The target is a bacterial ADP-ribose pyrophosphatase, an enzyme that hydrolyzes ADP-ribose. The site combines a helix near its C-terminus with neighboring strands and loops, and the binder is a nanobody (VHH).

Target sequence: MNRPKVGIGVIIQNDNNEILIGKRKGSHSPFYSIPGGHLENGETFEEAAIKEVYEETGLKIKNPKVICVTNNLRTYIKENKHYVSINLFTNDYEGKLEVKEVDKCESWEWHSLTKIPKPHFDASEFAIHCFIKNQFYISGQK

Starting nanobody: EVQLVESGGGLVQAGGSLRLSCVASGIGYLSGMSAWYRQPPGNERDWVATIVDEEAIYADSVKGRFTVSRDNAKNTLYLQMNSLEPEDTATYYCWDYRRRIWGQGTLVTVSS

Computed backbone of the complex, before any changes:
Amino acid sequence: MNRPKVGIGVIIQNDNNEILIGKRKGSHSPFYSIPGGHLENGETFEEAAIKEVYEETGLKIKNPKVICVTNNLRTYIKENKHYVSINLFTNDYEGKLEVKEVDKCESWEWHSLTKIPKPHFDASEFAIHCFIKNQFYISGQK
Amino acid sequence: EVQLVESGGGLVQAGGSLRLSCVASGIGYLSGMSAWYRQPPGNERDWVATIVDEEAIYADSVKGRFTVSRDNAKNTLYLQMNSLEPEDTATYYCWDYRRRIWGQGTLVTVSS
């Protein structure tokens, strides 16, 4: 039985109003995306966000807040992978930015909302779009 | 304590122009990242435009007619609205992405 999974996406903003985006390797190469991962059993959304960001980037985020839910139907159509993503935001972080998962990510860099790098992973782009529009939910697109 | 105050709304004929202002107060004169939204009567609030520093992105419905700009010395965000149509009638709000606060809104009415 194949059912949708729950994903986590995290928008992290620095003092220059940029957000953190990584260039991916492997199954998502050469796409760019925000940090994120799977929601695991027993985790709150905030726990998952803090864990995934640290594991991927070395940053220790604080006070992430849920800002939107996305139904990622385009990723399902393109890749046969259906996620509902809980997307969180924070501008409170510490630590040194690093690529901790070198087999999955080439680089982490800060980018302006007006110049989001391409090609961009659909689910990540959708999360950024909700952030820009300040909308909790935008109906999923096929 | 930071507040956003919009102004410049009013009644204007179709084809006309208006300039809206949003003044921010509080610690730090720079947000650097702000937006305009509008709420047409009886409808939800819609995104209009976002500015990051001096670069802007626009909703398709306003591209070429509206221009967002920022005067950092005055801590003020502007929305220049040209070629106004009755469908542009709405209460216009500003938003600060870092502080995540709304202004109180300013009503724009475009008559035919």
């Amino acid at each position: 039985m194949n059912r949708p999974k729950v994903g986590i996406g995290v928008i992290i903003q620095n003092d220059n109003n940029e957000i953190l985006i990584g260039k991916r390797k492997g199954s998502h190469s050469p796409f760019y995306s925000i940090p994120g991962g799977h929601l695991e059993n027993g985790e709150t959304f905030e726990e998952a966000a803090i864990k995934e960001v640290y594991e991927e980037t070395g940053l220790k985020i604080k006070n992430p807040k849920v800002i939107c839910v996305t139904n990622n139907l385009r990723t399902y159509i393109k890749e046969n992978k259906h996620y509902v993503s809980i997307n969180l935001f924070t501008n409170d972080y510490e630590g040194k930015l690093e690529v901790k998962e070198v087999d999955k990510c080439e680089s982490w860099e800060w980018h302006s909302l007006t110049k989001i790098p391409k090609p961009h992973f659909d689910a990540s782009e959708f999360a950024i779009h909700c952030f820009i529009k300040n909308q909790f939910y935008i109906s999923g697109q096929k | 304590e930071v507040q956003l105050v919009e102004s410049g709304g009013g009644l204007v004929q179709a084809g006309g122009s208006l300039r809206l202002s949003c003044v921010a107060s509080g610690i730090g004169y720079l947000s650097g990242m702000s937006a305009w939204y509008r709420q047409p009567p009886g409808n939800e609030r819609d995104w209009v435009a976002t500015i990051v520093d001096e670069e802007a992105i626009y909703a398709d419905s306003v591209k070429g007619r509206f221009t967002v700009s920022r005067d950092n010395a005055k801590n003020t965000l502007y929305l220049q609205m040209n070629s106004l149509e009755p469908e542009d009638t709405a209460t216009y709000y500003c938003w600060d992405y870092r502080r995540r606060i709304w202004g109180q809104g300013t009503l724009v009415t475009v008559s035919s």

Residues are numbered sequentially along each chain, not by an antibody scheme. Every structure and outcome here is a computed prediction, and none is a laboratory measurement. Each variant is made from and compared with the template, meaning the best design up to that point.

With S31N in CDR1, the predicted interaction is undisturbed. The binder's serine has no steady contact, and asparagine only grazes target N17. Binder R98 gains a hydrogen bond to the backbone of target D15, without apparent benefit. The template keeps S31.

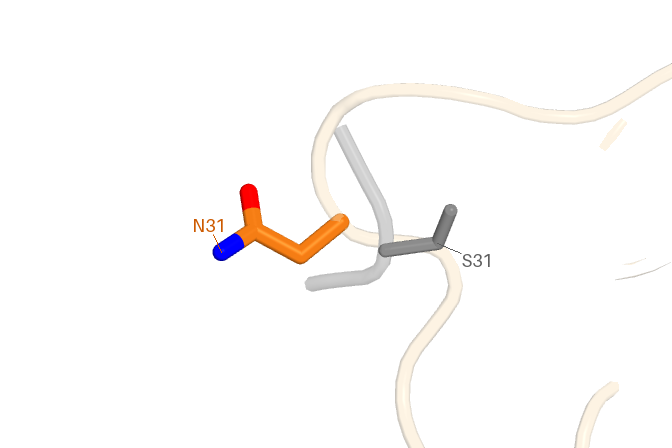
S31N, with no target residue near enough to draw; close-ups show the old side chain in gray, the new one in orange and target residues in blue. Throughout, dashed lines are the polar contacts of just the one model drawn; only those that persist from model to model count as bonds in the text.

Y97F in CDR3 is a predicted gain for binding. The tyrosine lies against target I132 and hydrogen-bonds to its backbone, whereas phenylalanine contacts target F131, I132 and N134. Binder T50 picks up a bond to the I132 backbone as binder Y37 loses one. A purely nonpolar ring probably sits more comfortably on this hydrophobic patch. Y97F enters the template.

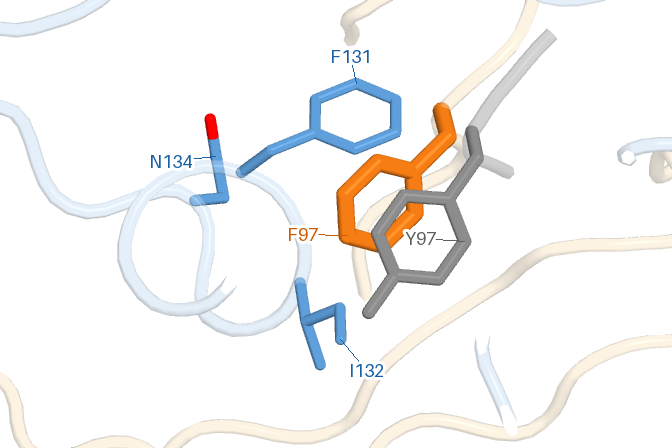
Y97F with target F131, I132 and N134.

If the binder takes on I57T in CDR2, its engagement with the target will likely be severely impaired. The isoleucine rests against target T114 and I132, but with threonine the model cannot place the binder reliably. A smaller, polar side chain may cover this surface poorly. I57 stays.

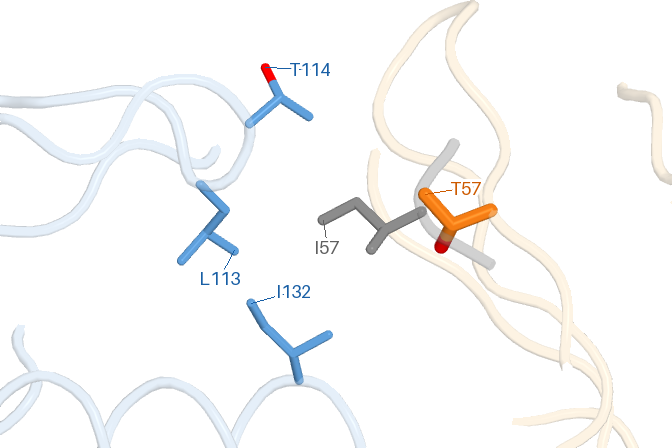
I57T with target L113, T114 and I132.

One would expect the V52T variant, also in CDR2, to bind far more weakly than the template. The valine touches target L113 and T114, and the variant yields no dependable binding geometry. Threonine has nearly the same shape, so exchanging a methyl for a hydroxyl next to L113 is the likely cost. V52 is retained.

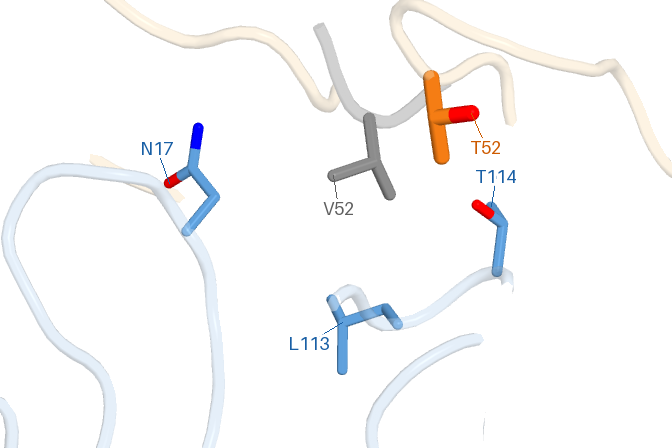
V52T with target N17, L113 and T114.

Due to M33F in CDR1, the modelled interaction is badly undermined. Methionine nestles against target L113 and F131, while the phenylalanine variant has no trustworthy docked arrangement. A flexible chain can presumably follow a contour that a rigid ring cannot. The template keeps M33.

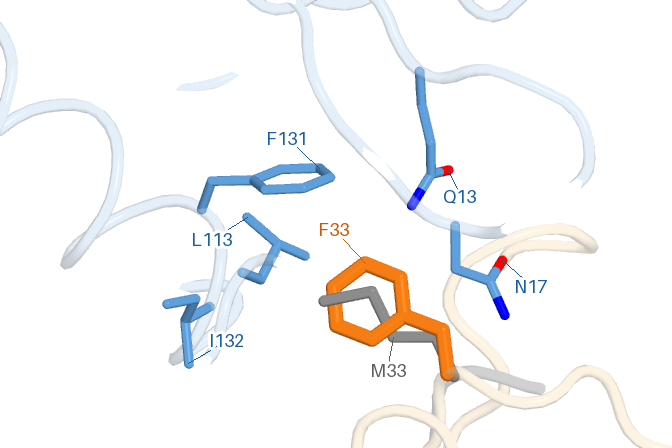
M33F with target Q13, N17, L113, F131 and I132.

D53N in CDR2 is a computed gain for binding. Aspartate hydrogen-bonds to target N17, and asparagine keeps that bond while adding one to the backbone of target N16. The backbone of binder S31 also bonds to N17, though binder V52 loses touch with target T114. The amide can donate as well as accept hydrogen bonds, which plausibly suits this polar loop. D53N joins Y97F in the template.

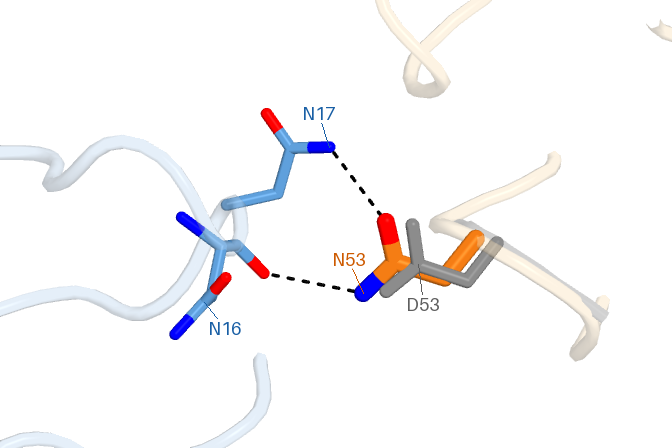
D53N with target N16 and N17.

With E55P in CDR2, engagement will likely be greatly impaired. Glutamate leans on target T114 and hydrogen-bonds to it, whereas proline only brushes it. The bonds from binder N53 and S31 to the target's N16–N17 loop also vanish, suggesting that proline both removes a polar partner and distorts CDR2. E55 stays.

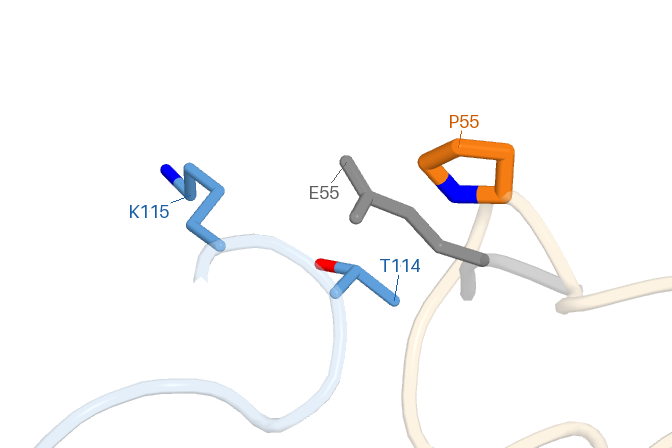
E55P with target T114 and K115.

The T50S variant, in CDR2, is expected to bind much more weakly. Threonine sits against target I132 and bonds to its backbone, but serine hardly reaches it. Binder I57 loses I132 too, and a salt bridge gained between binder R98 and target D15 does not compensate. The missing methyl probably leaves I132 poorly covered. The substitution is dropped.

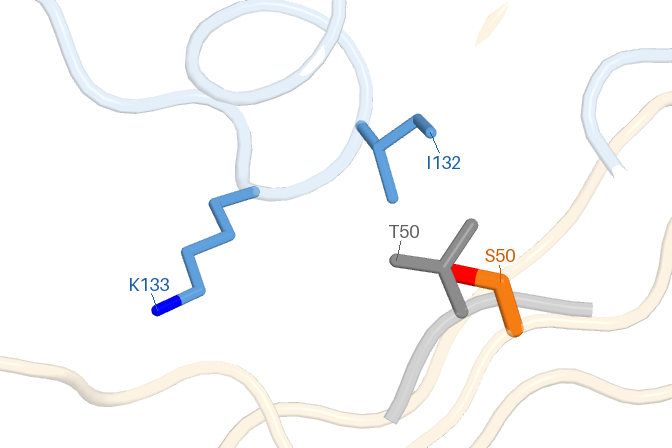
T50S with target I132 and K133.

S31T leaves the predicted interaction undisturbed. The backbone bond from binder S31 to target N17 disappears, and threonine makes no lasting contact. Together with S31N, this suggests that the position contributes little. The template is unchanged.

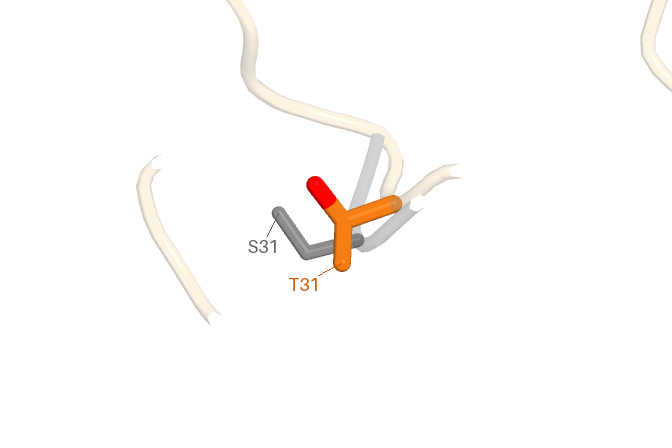
S31T, with no target residue near enough to draw.

T50I is a predicted gain for binding. Isoleucine stays against target I132 but gives up threonine's hydrogen bond. Binder Y37 now bonds to the I132 backbone instead of those of target K133 and N134, and binder M33 gains contact with target Q13 and N17. Taken with T50S, this implies that nonpolar bulk matters more at position 50 than a hydroxyl. The template now carries T50I + D53N + Y97F.

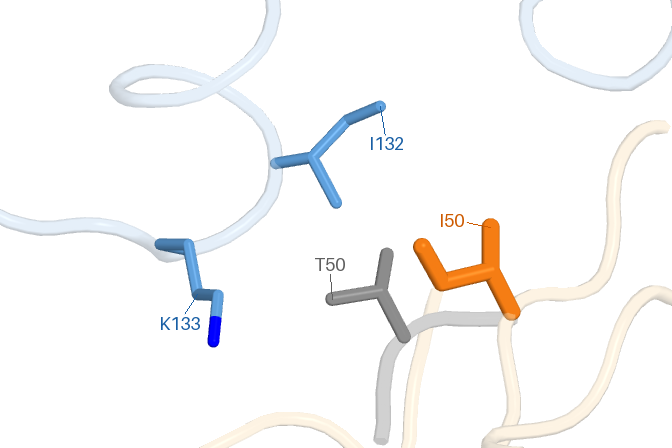
T50I with target I132 and K133.

If the binder takes on F97Y, restoring the starting residue, its engagement will likely be sharply impaired. Phenylalanine in this template lies against target F131. Tyrosine keeps that contact, adds one with target I132 and bonds to its backbone, so the contacts do not explain the decline. Burying the hydroxyl may cost more than its bond returns. F97 stays.

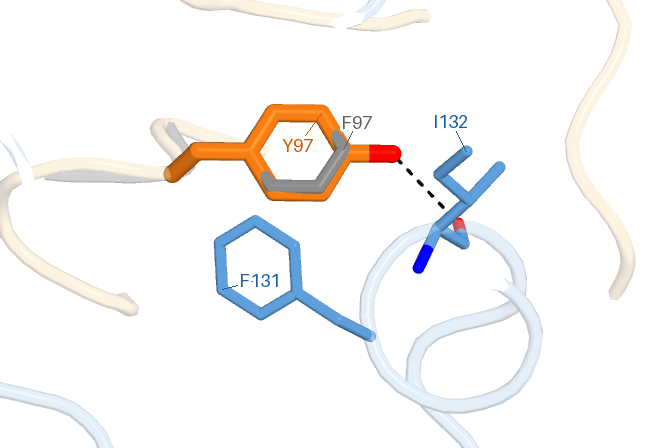
F97Y with target F131 and I132.

One would expect the R100K variant, in CDR3, to bind more weakly than the template. Arginine spans target I67 and F89, while lysine reaches only F89. Both are positive, so arginine's advantage probably lies in its length and its broad, flat tip. R100 is retained.

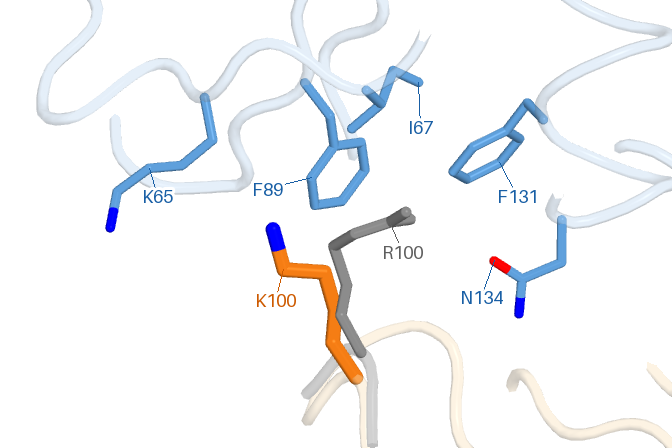
R100K with target K65, I67, F89, F131 and N134.

Due to E55R, the computed interaction is heavily undermined. In this template, glutamate hydrogen-bonds to target T114 and forms a salt bridge with target K115. Arginine touches both but makes neither bond, and it brings a positive charge close to the lysine. Repulsion likely adds to the loss of the T114 bond, which proline also lacks. E55 stays.

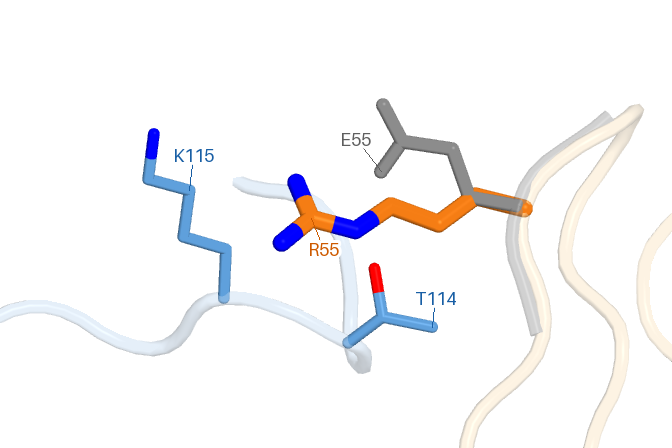
E55R with target T114 and K115.

I57V is a predicted loss for binding. Both side chains touch target T114, so the contacts offer no clear reason. The decline is smaller than with I57T in an earlier template, consistent with a need for both size and nonpolar character. The template keeps I57.

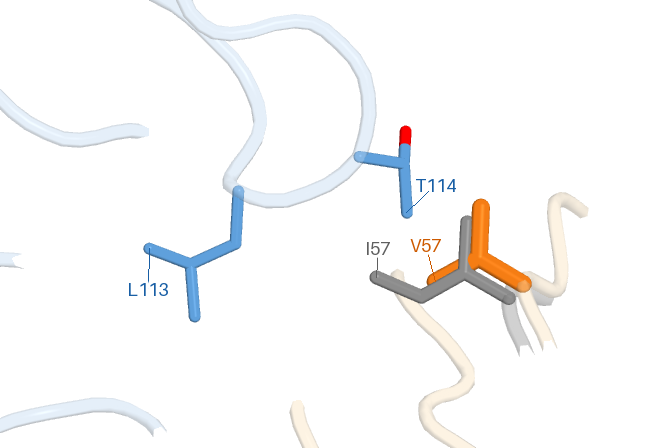
I57V with target L113 and T114.

With V52L, engagement will likely be drastically impaired. Valine in this template fits against target N17 and T114, but with leucine the model settles on no convincing complex. Alongside V52T, this points to a snug space that accepts neither added polarity nor a longer side chain. V52 stays.

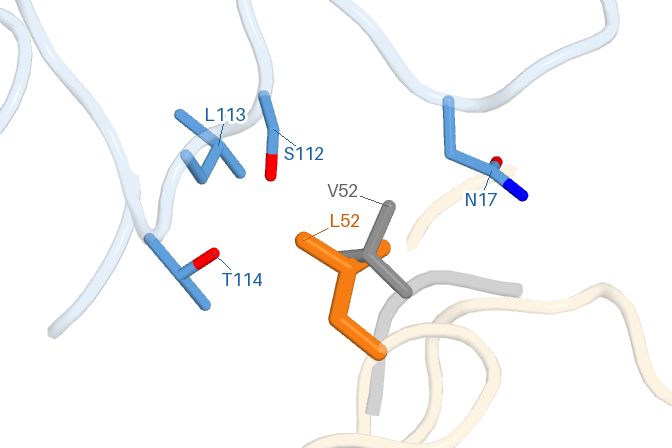
V52L with target N17, S112, L113 and T114.

The R98K variant, in CDR3, is expected to bind more weakly. Arginine lies along target Q13 and N91, hydrogen-bonds to the backbone of target N14 and forms a salt bridge with target D15. Lysine retains only the bond from its own backbone to N91, and binder R100 loses target I67. Charge alone apparently cannot replace arginine's reach and multiple donor groups. R98 is retained.

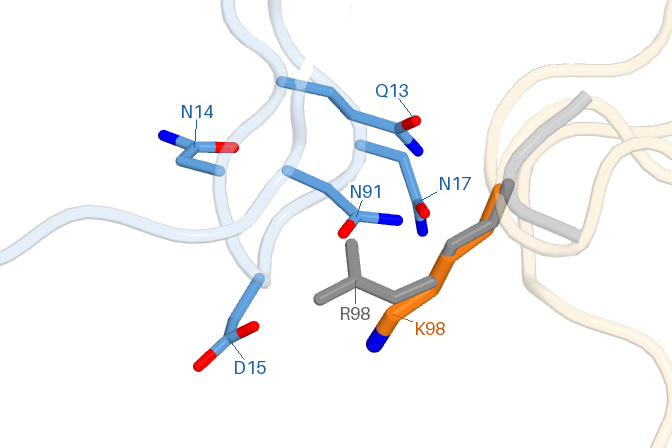
R98K with target Q13, N14, D15, N17 and N91.

The best design overall is T50I + D53N + Y97F. It is predicted to bind far better than the starting nanobody, and its interface is modelled with confidence.

Final sequence: EVQLVESGGGLVQAGGSLRLSCVASGIGYLSGMSAWYRQPPGNERDWVAIIVNEEAIYADSVKGRFTVSRDNAKNTLYLQMNSLEPEDTATYYCWDFRRRIWGQGTLVTVSS

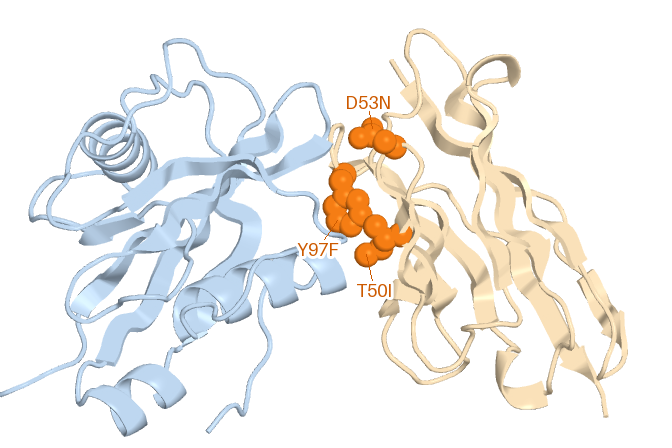
The whole final complex, with the target in pale blue, the binder in pale orange and the side chains that differ from the start as orange spheres.

Against this target, the predictions favor close-fitting nonpolar side chains over the surface formed by target L113, T114, F131 and I132. On the binder, that means flexible methionine at 33, isoleucine at 50 and 57, compact valine at 52 and phenylalanine at 97. Binder framework residues Y37, D46, W47, W95 and W102 also meet target I132 through N134, although no variant tests them.

Around that core, the predictions favor specific polar partners: binder N53 for target N16 and N17, and binder E55 for target T114 and K115. They prefer arginine at binder 98 for target Q13 through D15 and N91, and at binder 100 for target I67 and F89. Binder position 31 tolerates serine, asparagine or threonine.

The changes to avoid on the binder, by these predictions, are hydroxyl-bearing residues at 50, 52, 57 and 97, bulkier side chains at 33 and 52, a shorter one at 57, proline or positive charge at 55, and lysine at 98 or 100. An extra hydrogen bond to the target's helix backbone is not in itself a sign of better predicted binding.